Interviewer: The target is a baseplate assembly protein from Gammaproteobacteria, and its binding site sets a mixed chemical problem. Greasy side chains from a helix and a neighbouring strand sit beside acidic and polar groups, so a binder has to cover the first without stranding the second. Here are the two chains, the second being a 70-residue minibinder.
Target sequence: MHGVDRYSGRVLDDVEHVKQSIKDILTTPIGTRVQLRAYGSRLFEYIDKPMNNENVIQIILASAEAIDTWEPRVKLTRVLPTVSDSGRLNIDVEFTYQPNGKPAQLRGVML
Starting binder: DEEIIEEMMRQFQRLIDYLERRGNPYAGLGEQLLELFEQFFNSIGFTDDNEERYKRLIRRMYRYIARRVQ

In silico complex, binder last:
């Protein structure tokens, strides 16, 4: 108990940093990061397509593939794409934060 | 053939069930994907013209989830 080093906080980096990482992944088109061209998502291929169930499935898969590749501390449990009032693609995600095994969510990722 | 698509949906359900028995969080995402696929299938219906469209989509779903079995 006493003497547990402060490095426990580093291993347990808070969920907020992971949420920022997920947002960055989803909102970065693949090919646009100068020193890591594979980084990001293909979500921008879907922003001008109708929001039917087929395209919703494609958006969920694209989101999940990107996050699995670039943010290993989470395991996705749900992805909810919607269209905002302004016509932008909005992504909400639910996930398990692996270091503590607890559920978390990130809402309002706008493309 | 419509039975092929229905069998593929059953296989996907079995994969979801396997993940759920293991406590794998991807079971939830699998359930979401299958529910949406069923809605897509029911809303458009089956024709010879859309059979390959269904196959490609459910194969992509299955491939993604199956990689999470480890």
């Amino acid at each position: 108990m006493h003497g547990v080093d402060r490095y426990s906080g580093r291993v347990l980096d808070d969920v907020e940093h992971v949420k920022q990482s997920i947002k960055d992944i989803l909102t970065t088109p693949i090919g646009t990061r100068v020193q890591l061209r594979a980084y990001g998502s293909r979500l921008f291929e879907y922003i001008d397509k109708p929001m039917n169930n087929e395209n919703v499935i494609q958006i969920i898969l694209a989101s999940a593939e990107a996050i699995d590749t670039w943010e290993p501390r989470v395991k996705l449990t749900r992805v909810l794409p919607t269209v905002s009032d302004s016509g932008r693609l909005n992504i909400d995600v639910e996930f398990t934060y692996q270091p503590n095994g607890k559920p978390a969510q990130l809402r309002g990722v706008m493309l | 053939d419509e039975e092929i698509i229905e069998e593929m949906m059953r296989q996907f359900q079995r994969l979801i069930d396997y993940l759920e028995r293991r406590g794998n969080p991807y079971a939830g995402l699998g359930e979401q994907l299958l529910e949406l696929f069923e809605q897509f299938f029911n809303s458009i219906g089956f024709t010879d013209d859309n059979e390959e469209r269904y196959k490609r989509l459910i194969r992509r779903m299955y491939r993604y989830i199956a990689r999470r079995v480890q």
How does the starting binder meet that problem?

Designer: With two helices. In binder helix 2, L29, L33, L36 and F37 cover the greasy target residues I57, I60, L61 and V56, while the backbone of L29 hydrogen-bonds to the backbone of strand residue T77. In helix 3, R53, R60 and R68 pair with the target acids E54, E65 and D68. Y26 and Y64 both hydrogen-bond to D68. Everything here, structures and outcomes alike, is computed; no binding has been measured. Each design is compared with the baseline, meaning the best one so far.

Interviewer: Start with F37Y and M61W. Both positions face target I57, one from each helix. What happens?

Designer: The pair is predicted to be strongly harmful, so the baseline stays as it is. Y37 still packs against I57, but W61 leaves I57 and rests on L61 instead. L33 also loses its contact with L61. Perhaps the bulk of tryptophan disturbs the greasy packing, though the two mutations aren't separated.

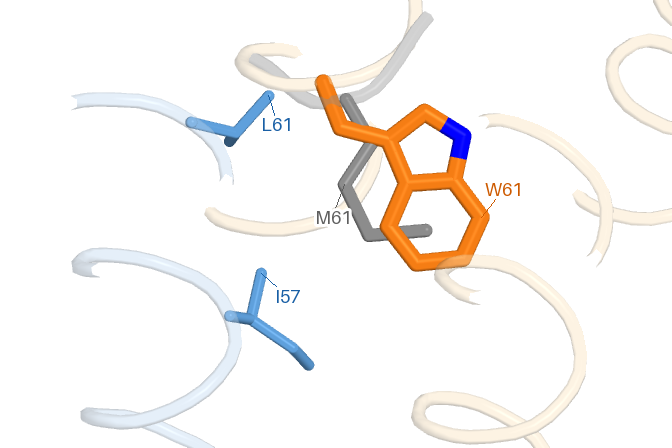
Close-up of M61W, with the old side chain in gray, the new one in orange and target residues I57 and L61 in blue. Only one of the repeated predictions is pictured each time, with dashes for its possible hydrogen bonds; a bond that most other predictions lack is treated as absent in the text.

Interviewer: Next, L29V and Q39H. L29 lies along the target strand, and Q39 sits further down helix 2, hydrogen-bonded to N53.

Designer: This design scores below the baseline, which is kept. V29 retains the backbone hydrogen bonding with T77 but trades contact with R78 for contact with L76. H39 is left with only a marginal contact to N53, without the hydrogen bond. A shorter side chain at 29 and a lost polar contact at 39 both fit the result, and nothing here says which matters more.

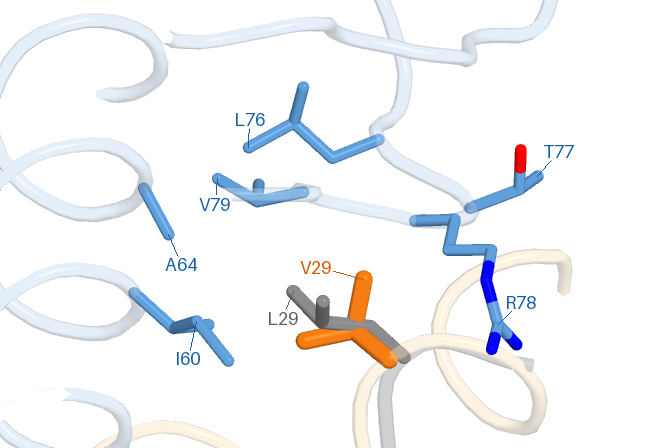
Close-up of L29V beside target residues I60, A64, L76, T77, R78 and V79.

Interviewer: Now G28T with L57V. G28 is close to T77 without really contacting it, while L57, on helix 3, covers E54, I57 and Q58.

Designer: It is predicted to be severely damaging, and the baseline is unchanged. The model finds no reliable placement for this binder, so there are no new contacts to interpret. One possible factor is that valine is smaller than leucine and would cover less of the target at 57, but G28T may be just as responsible.

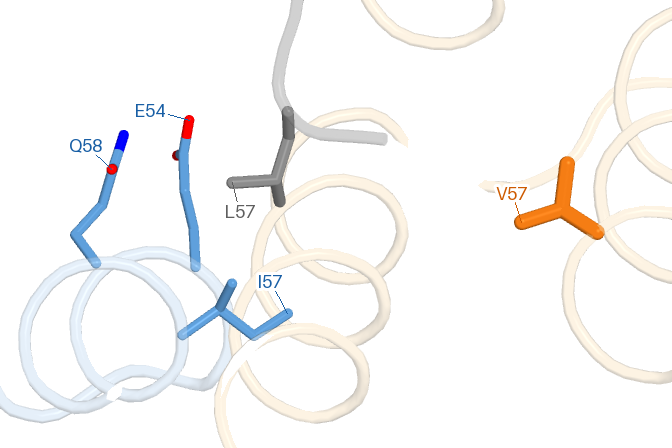
Close-up of L57V, with the variant laid onto the earlier design's pose near target residues E54, I57 and Q58.

Interviewer: What about Y26F and L57H? Y26 hydrogen-bonds to D68 and packs against K75 at the start of helix 2.

Designer: The combination is predicted to impair binding by a wide margin, so neither mutation is kept. The binder moves on the target, and neither F26 nor H57 holds a stable contact. P25 loses K75, L33 loses I60, and the backbone bonding between L29 and T77 disappears. Phenylalanine lacks the hydroxyl that tyrosine offers near D68, which may contribute, but L57H changes at the same time.

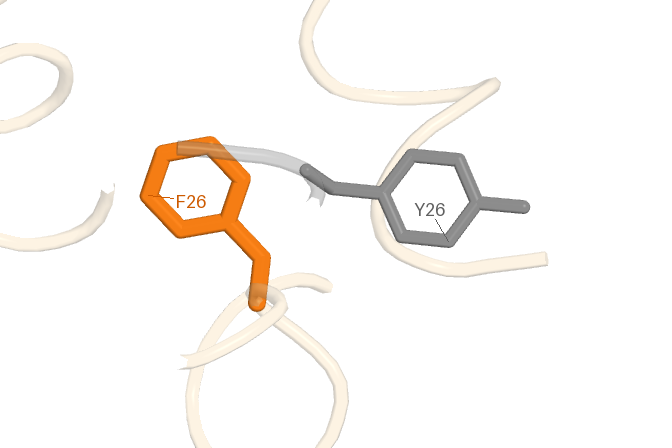
Close-up of Y26F, with the old binder laid onto the new pose and no target residue close enough to be drawn.

Interviewer: Four mutations next: Y18E, F40L, L57T and R68Q. Y18 is on helix 1, away from the target. F40 packs on E54, and R68 forms a salt bridge with D68.

Designer: Together they are predicted to be tolerated, scoring about level with the baseline, which still stands. L40 touches N53 as well as E54. T57 gives up E54 but keeps I57 and adds a hydrogen bond to Q58. Q68 replaces the salt bridge to D68 with a hydrogen bond, and E18 has no stable target contact. Gains and losses may simply offset each other.

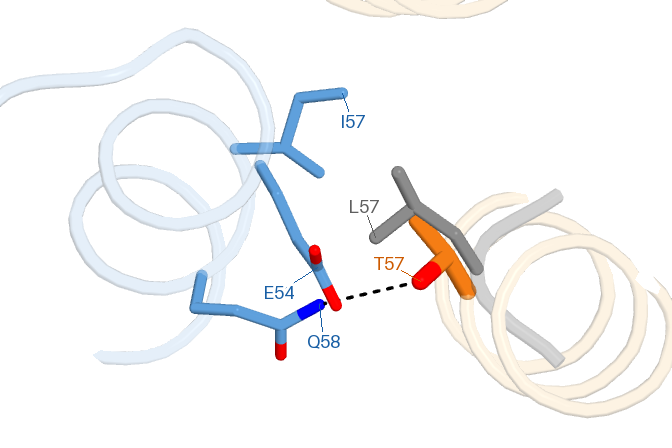
Close-up of L57T with target residues E54, I57 and Q58.

Interviewer: Then Y26Q, F40N, R53Y and Y64N. That changes both tyrosines that reach D68, plus the arginine paired with E54.

Designer: Expected affinity falls sharply, and the baseline remains. The binder shifts, and Q26, Y53 and N64 all lack stable target contacts; only N40 keeps one, to N53. The salt bridge to E54 and both hydrogen bonds to D68 are gone. Losing so much polar and charged pairing at once is a reasonable explanation, but it can't be assigned to one residue.

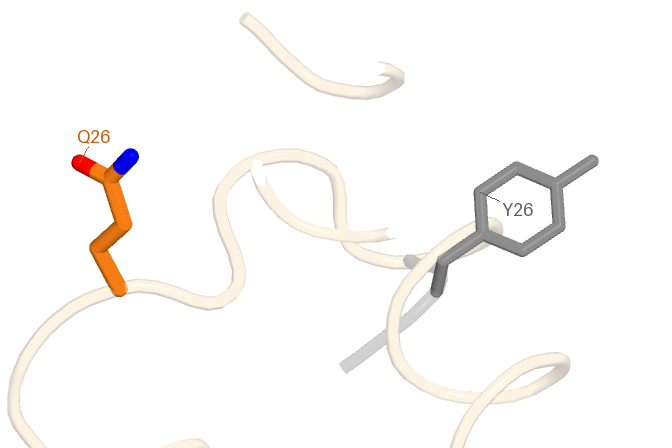
Close-up of Y26Q, with the old binder laid onto the new pose and no target residue close enough to be drawn.

Interviewer: How does Y26F do in different company, with L29Q, L33M and R53K? L33 packs on I60 and L61.

Designer: Again very poorly: the design scores far below the baseline, which isn't replaced. The model can't place it dependably, so its contacts remain unknown. L29Q puts a polar side chain against a largely greasy patch, a plausible weakness, but four mutations are in play.

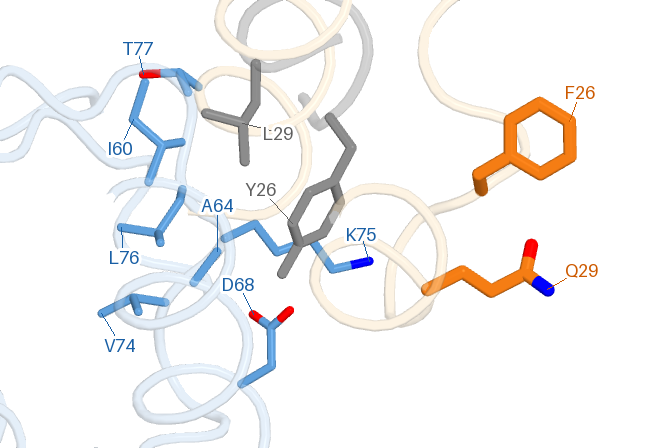
Close-up of L29Q and Y26F, with the variant laid onto the earlier design's pose near target residues I60, A64, D68, V74, K75, L76 and T77.

Interviewer: Y26S and R68Q come next. Both positions contact D68 in the baseline.

Designer: The pair is predicted to be highly damaging and is dropped. S26 only grazes L76, Q68 only grazes K75, and the binder shifts. P25 loses K75, L33 loses L61 and L36 loses V56. R68Q was already part of a group that came out about even, so suspicion leans towards Y26S. Serine is much smaller than tyrosine and has no aromatic ring to cover this spot.

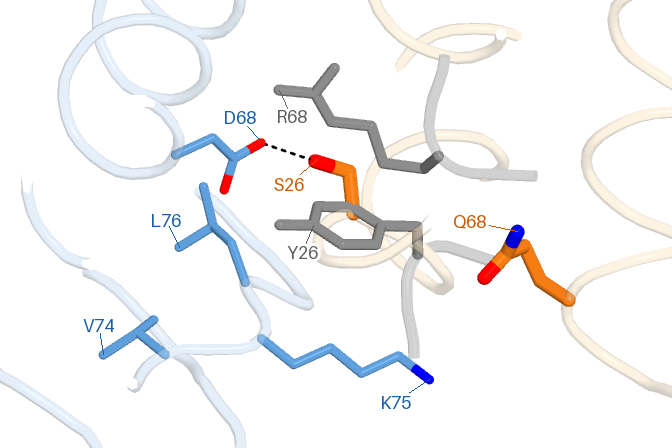
Close-up of Y26S and R68Q with target residues D68, V74, K75 and L76.

Interviewer: L33F and R53L: a larger greasy residue at 33, and a greasy residue in place of the arginine facing E54.

Designer: This is predicted to be very harmful, so the baseline holds. Yet F33 still packs on I60 and L61, and L53 still touches E54. The clear loss is the salt bridge from position 53 to E54. That missing charge pair may contribute, but the contacts don't account for so large a drop.

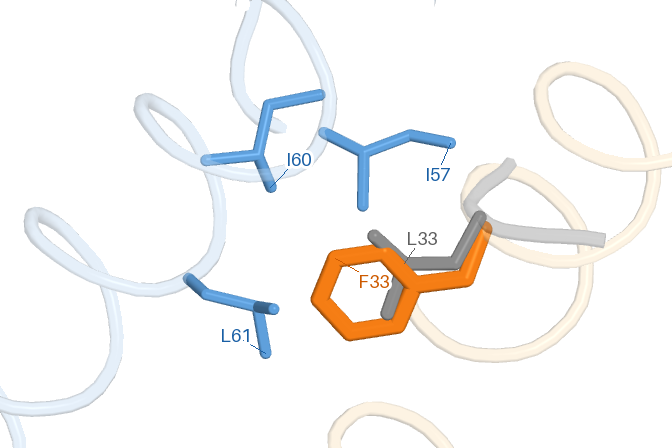
Close-up of L33F with target residues I57, I60 and L61.

Interviewer: Now Y26S, Q39E, F40L and L57I together.

Designer: Binding is predicted to be much impaired, and none of the four is carried forward. S26 finds K75, T77 and the backbone of L76, but no longer reaches D68. E39 has little contact with N53, L40 stays on E54, and I57 has no stable contact. The binder also shifts. The loss of tyrosine's size and aromatic ring at 26 is one likely contributor, though this group doesn't isolate it.

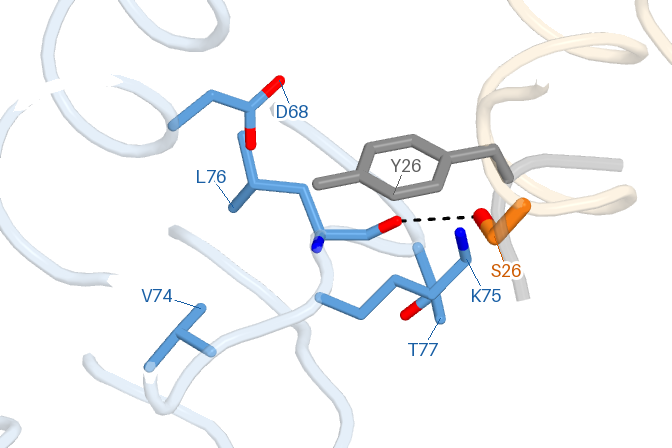
Close-up of Y26S with target residues D68, V74, K75, L76 and T77.

Interviewer: P25Q and Q32H? P25 rests on K75, while the side chain of Q32 hydrogen-bonds to the backbone of V79.

Designer: Far below the baseline, which is retained. No trustworthy placement emerges, so the fate of those contacts is unknown. Histidine differs from glutamine in shape and may not replace its contacts with I60, R78 and V79, but P25Q could equally be the problem.

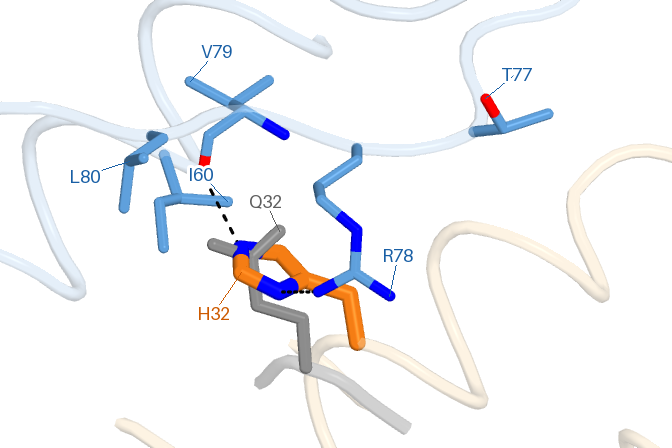
Close-up of Q32H with target residues I60, T77, R78, V79 and L80.

Interviewer: Four more: F37R, F40Y, R60I and R68A. R60 bonds to Q58 and E65 and packs on L61.

Designer: They are predicted to be strongly harmful as a set, and the baseline doesn't change. The binder has no dependable placement. R60I removes a positive charge that faces E65, while F37R brings one to greasy I57. Both are poor chemical matches on paper, but their separate effects are unknown.

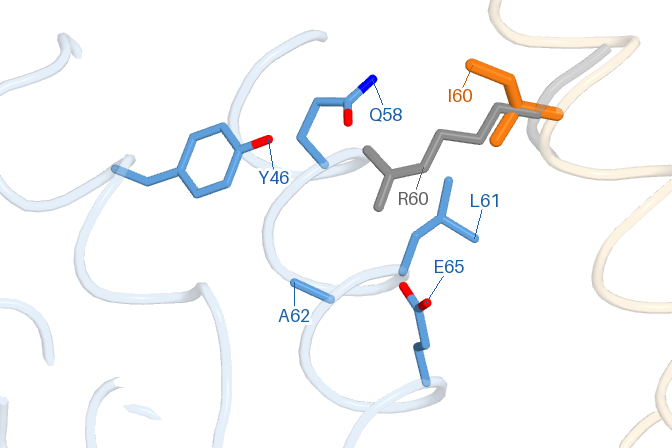
Close-up of R60I with target residues Y46, Q58, L61, A62 and E65.

Interviewer: And Q32A, L33V, Q39K and R68A?

Designer: Also a large predicted loss of affinity, with nothing carried forward. The placement is unreliable once more. Alanine at 32 can't make the side-chain hydrogen bond that glutamine makes to V79, and valine offers less greasy surface than leucine at 33. Those losses could add up, but the group doesn't rank them.

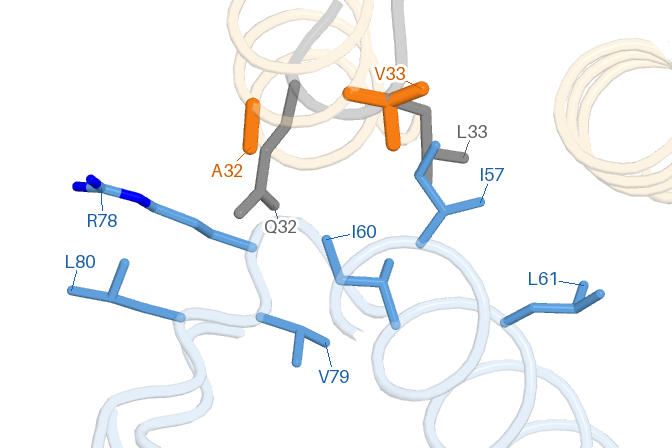
Close-up of Q32A and L33V with target residues I57, I60, L61, R78, V79 and L80.

Interviewer: Next, G28A with R68Q. One adds a single methyl group near T77, and the other removes a charge near D68.

Designer: The pair is predicted to be advantageous, by a clear margin, and becomes the new baseline: A28 and Q68 are carried forward. A28 now packs on T77, which glycine barely reached. Q68 keeps a hydrogen bond to D68 in place of the salt bridge. A small greasy group seems to suit the space by T77, though the two mutations share the credit.

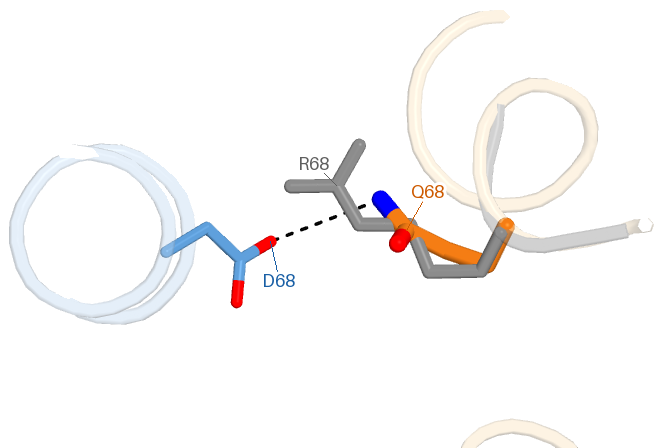
Close-up of R68Q with target residue D68.

Interviewer: On that new baseline, take P25Q, L57Y, R60W and R67Y. R67 is near E65 but makes little contact.

Designer: Predicted to be severely harmful, so A28 and Q68 remain and these four are rejected. The model gives no dependable placement. R60W and R67Y both remove positive charge near the acid E65, which may hurt, but P25Q and L57Y also alter contact positions.

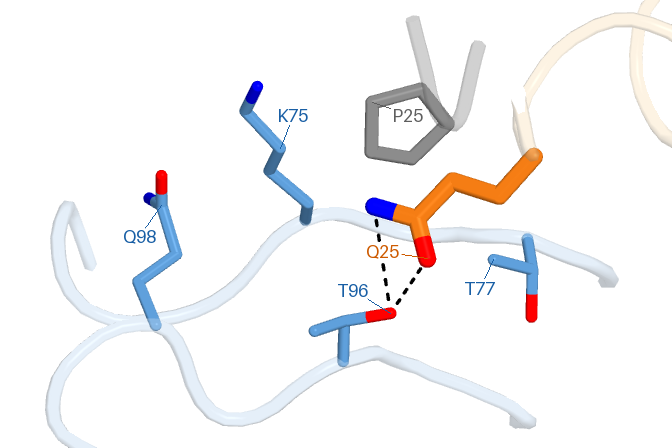
Close-up of P25Q with target residues K75, T77, T96 and Q98.

Interviewer: Q39E and F40L return, this time with S43E and F46Y. Neither 43 nor 46 has a stable target contact.

Designer: This group is expected to enhance affinity clearly. It becomes the baseline, now carrying E39, L40, E43 and Y46 along with A28 and Q68. E39 keeps the hydrogen bond to N53, L40 packs on both N53 and E54, and the backbone of L36 gains a hydrogen bond to N53. R53 loses some packing on E54. Closer contact around N53 may help, but E43 and Y46 still don't touch the target, so their share is unknown.

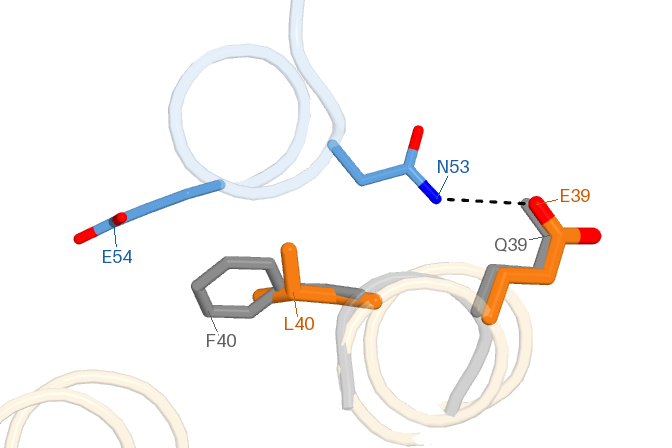
Close-up of F40L and Q39E with target residues N53 and E54.

Interviewer: L29F and Y64R, then. Does a larger side chain by the strand, or a charge facing D68, change things?

Designer: Yes, for the worse: it scores far below the baseline, which stays. On paper F29 touches more of the target, adding A64, L76 and V79, and R64 forms a salt bridge with D68. But Q32 loses I60, L33 loses I57, and L36 loses its hydrogen bond to N53. The bulk of F29 may crowd its neighbours, though the contacts don't fully explain the size of the drop.

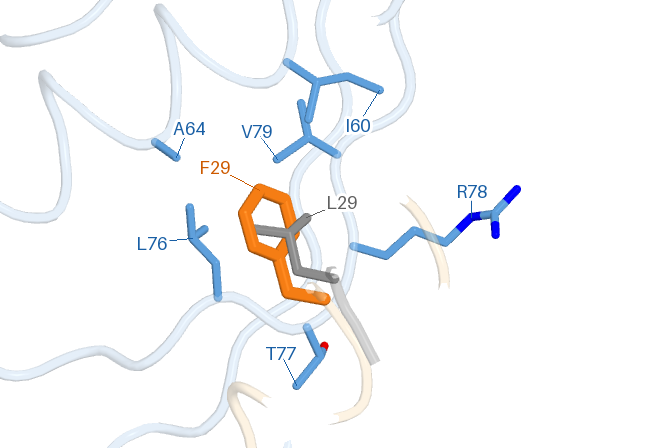
Close-up of L29F with target residues I60, A64, L76, T77, R78 and V79.

Interviewer: And A28Q with M61F?

Designer: Strongly damaging, by prediction, so the baseline keeps A28 and M61. Q28 still packs on T77, and F61 touches both I57 and L61. L29 and Q32 lose I60, and L36 again loses its bond to N53. Greater size at 28 or a rigid ring at 61 might disturb the fit, but these contacts alone don't explain such a large fall.

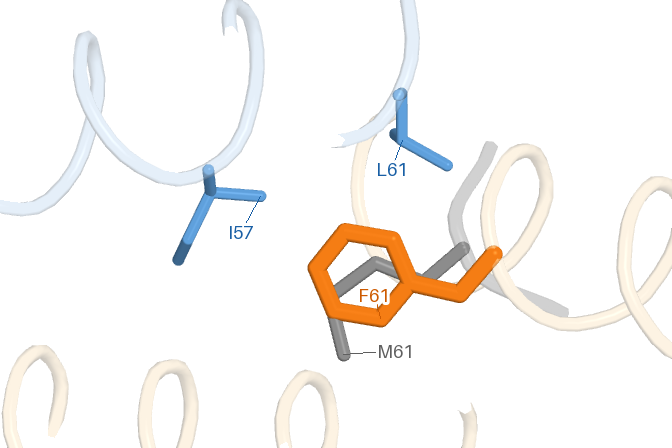
Close-up of M61F with target residues I57 and L61.

Interviewer: Which design finishes on top?

Designer: The one carrying G28A, Q39E, F40L, S43E, F46Y and R68Q. It is predicted to be far better than the starting binder, with a confidently modelled interface.
Final binder: DEEIIEEMMRQFQRLIDYLERRGNPYAALGEQLLELFEELFNEIGYTDDNEERYKRLIRRMYRYIARQVQ

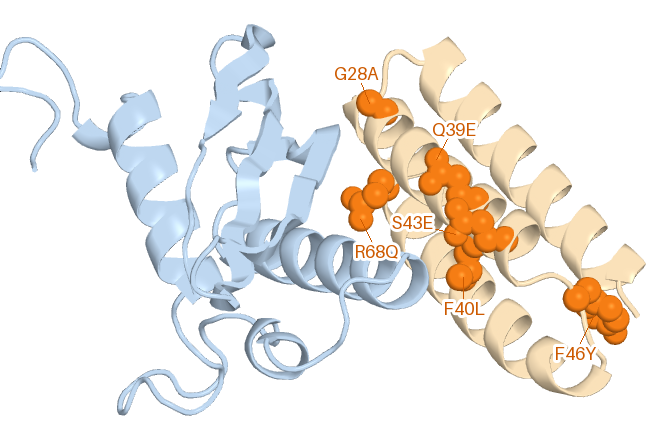
The whole final complex, with the target in pale blue, the binder in pale orange and the side chains that differ from the start as orange spheres.

Interviewer: So what does this target want from a binder?

Designer: The predictions favor a greasy core with well-matched polar contacts around it. L29, L33, L36, F37 and M61 cover the target's I57, I60, L61 and nearby strand. Leucine is favored at 29: valine, glutamine and phenylalanine all appear in losing designs. At 33, methionine, phenylalanine and valine do too, and at 61 so do both aromatics tried. Position 28 seems to want something small, since alanine appears in a gain, while threonine and glutamine appear in large losses.

Around that core, tyrosine is favored at 26, where it reaches D68 and K75. Phenylalanine, glutamine and serine there all belong to heavily losing designs. Keeping Y64, P25 and Q32 is the safer choice as well. Arginine is favored at 53 and 60, opposite E54 and E65. Position 68 is more flexible: glutamine can serve D68 without a charge, whereas alanine appears only in large losses. Near N53, E39 and L40 look useful in the final setting, but the same two also appear in a losing group.

Position 57 is less settled. Leucine is the safe choice, yet threonine sits in a group that comes out about even. What to avoid is extra bulk at 28, 29 or 61, lost positive charge at 53 or 60, and trusting contact gains on their own. Most mutations were tried in company, so these remain leanings rather than rules, and whether any of these designs really binds is unknown.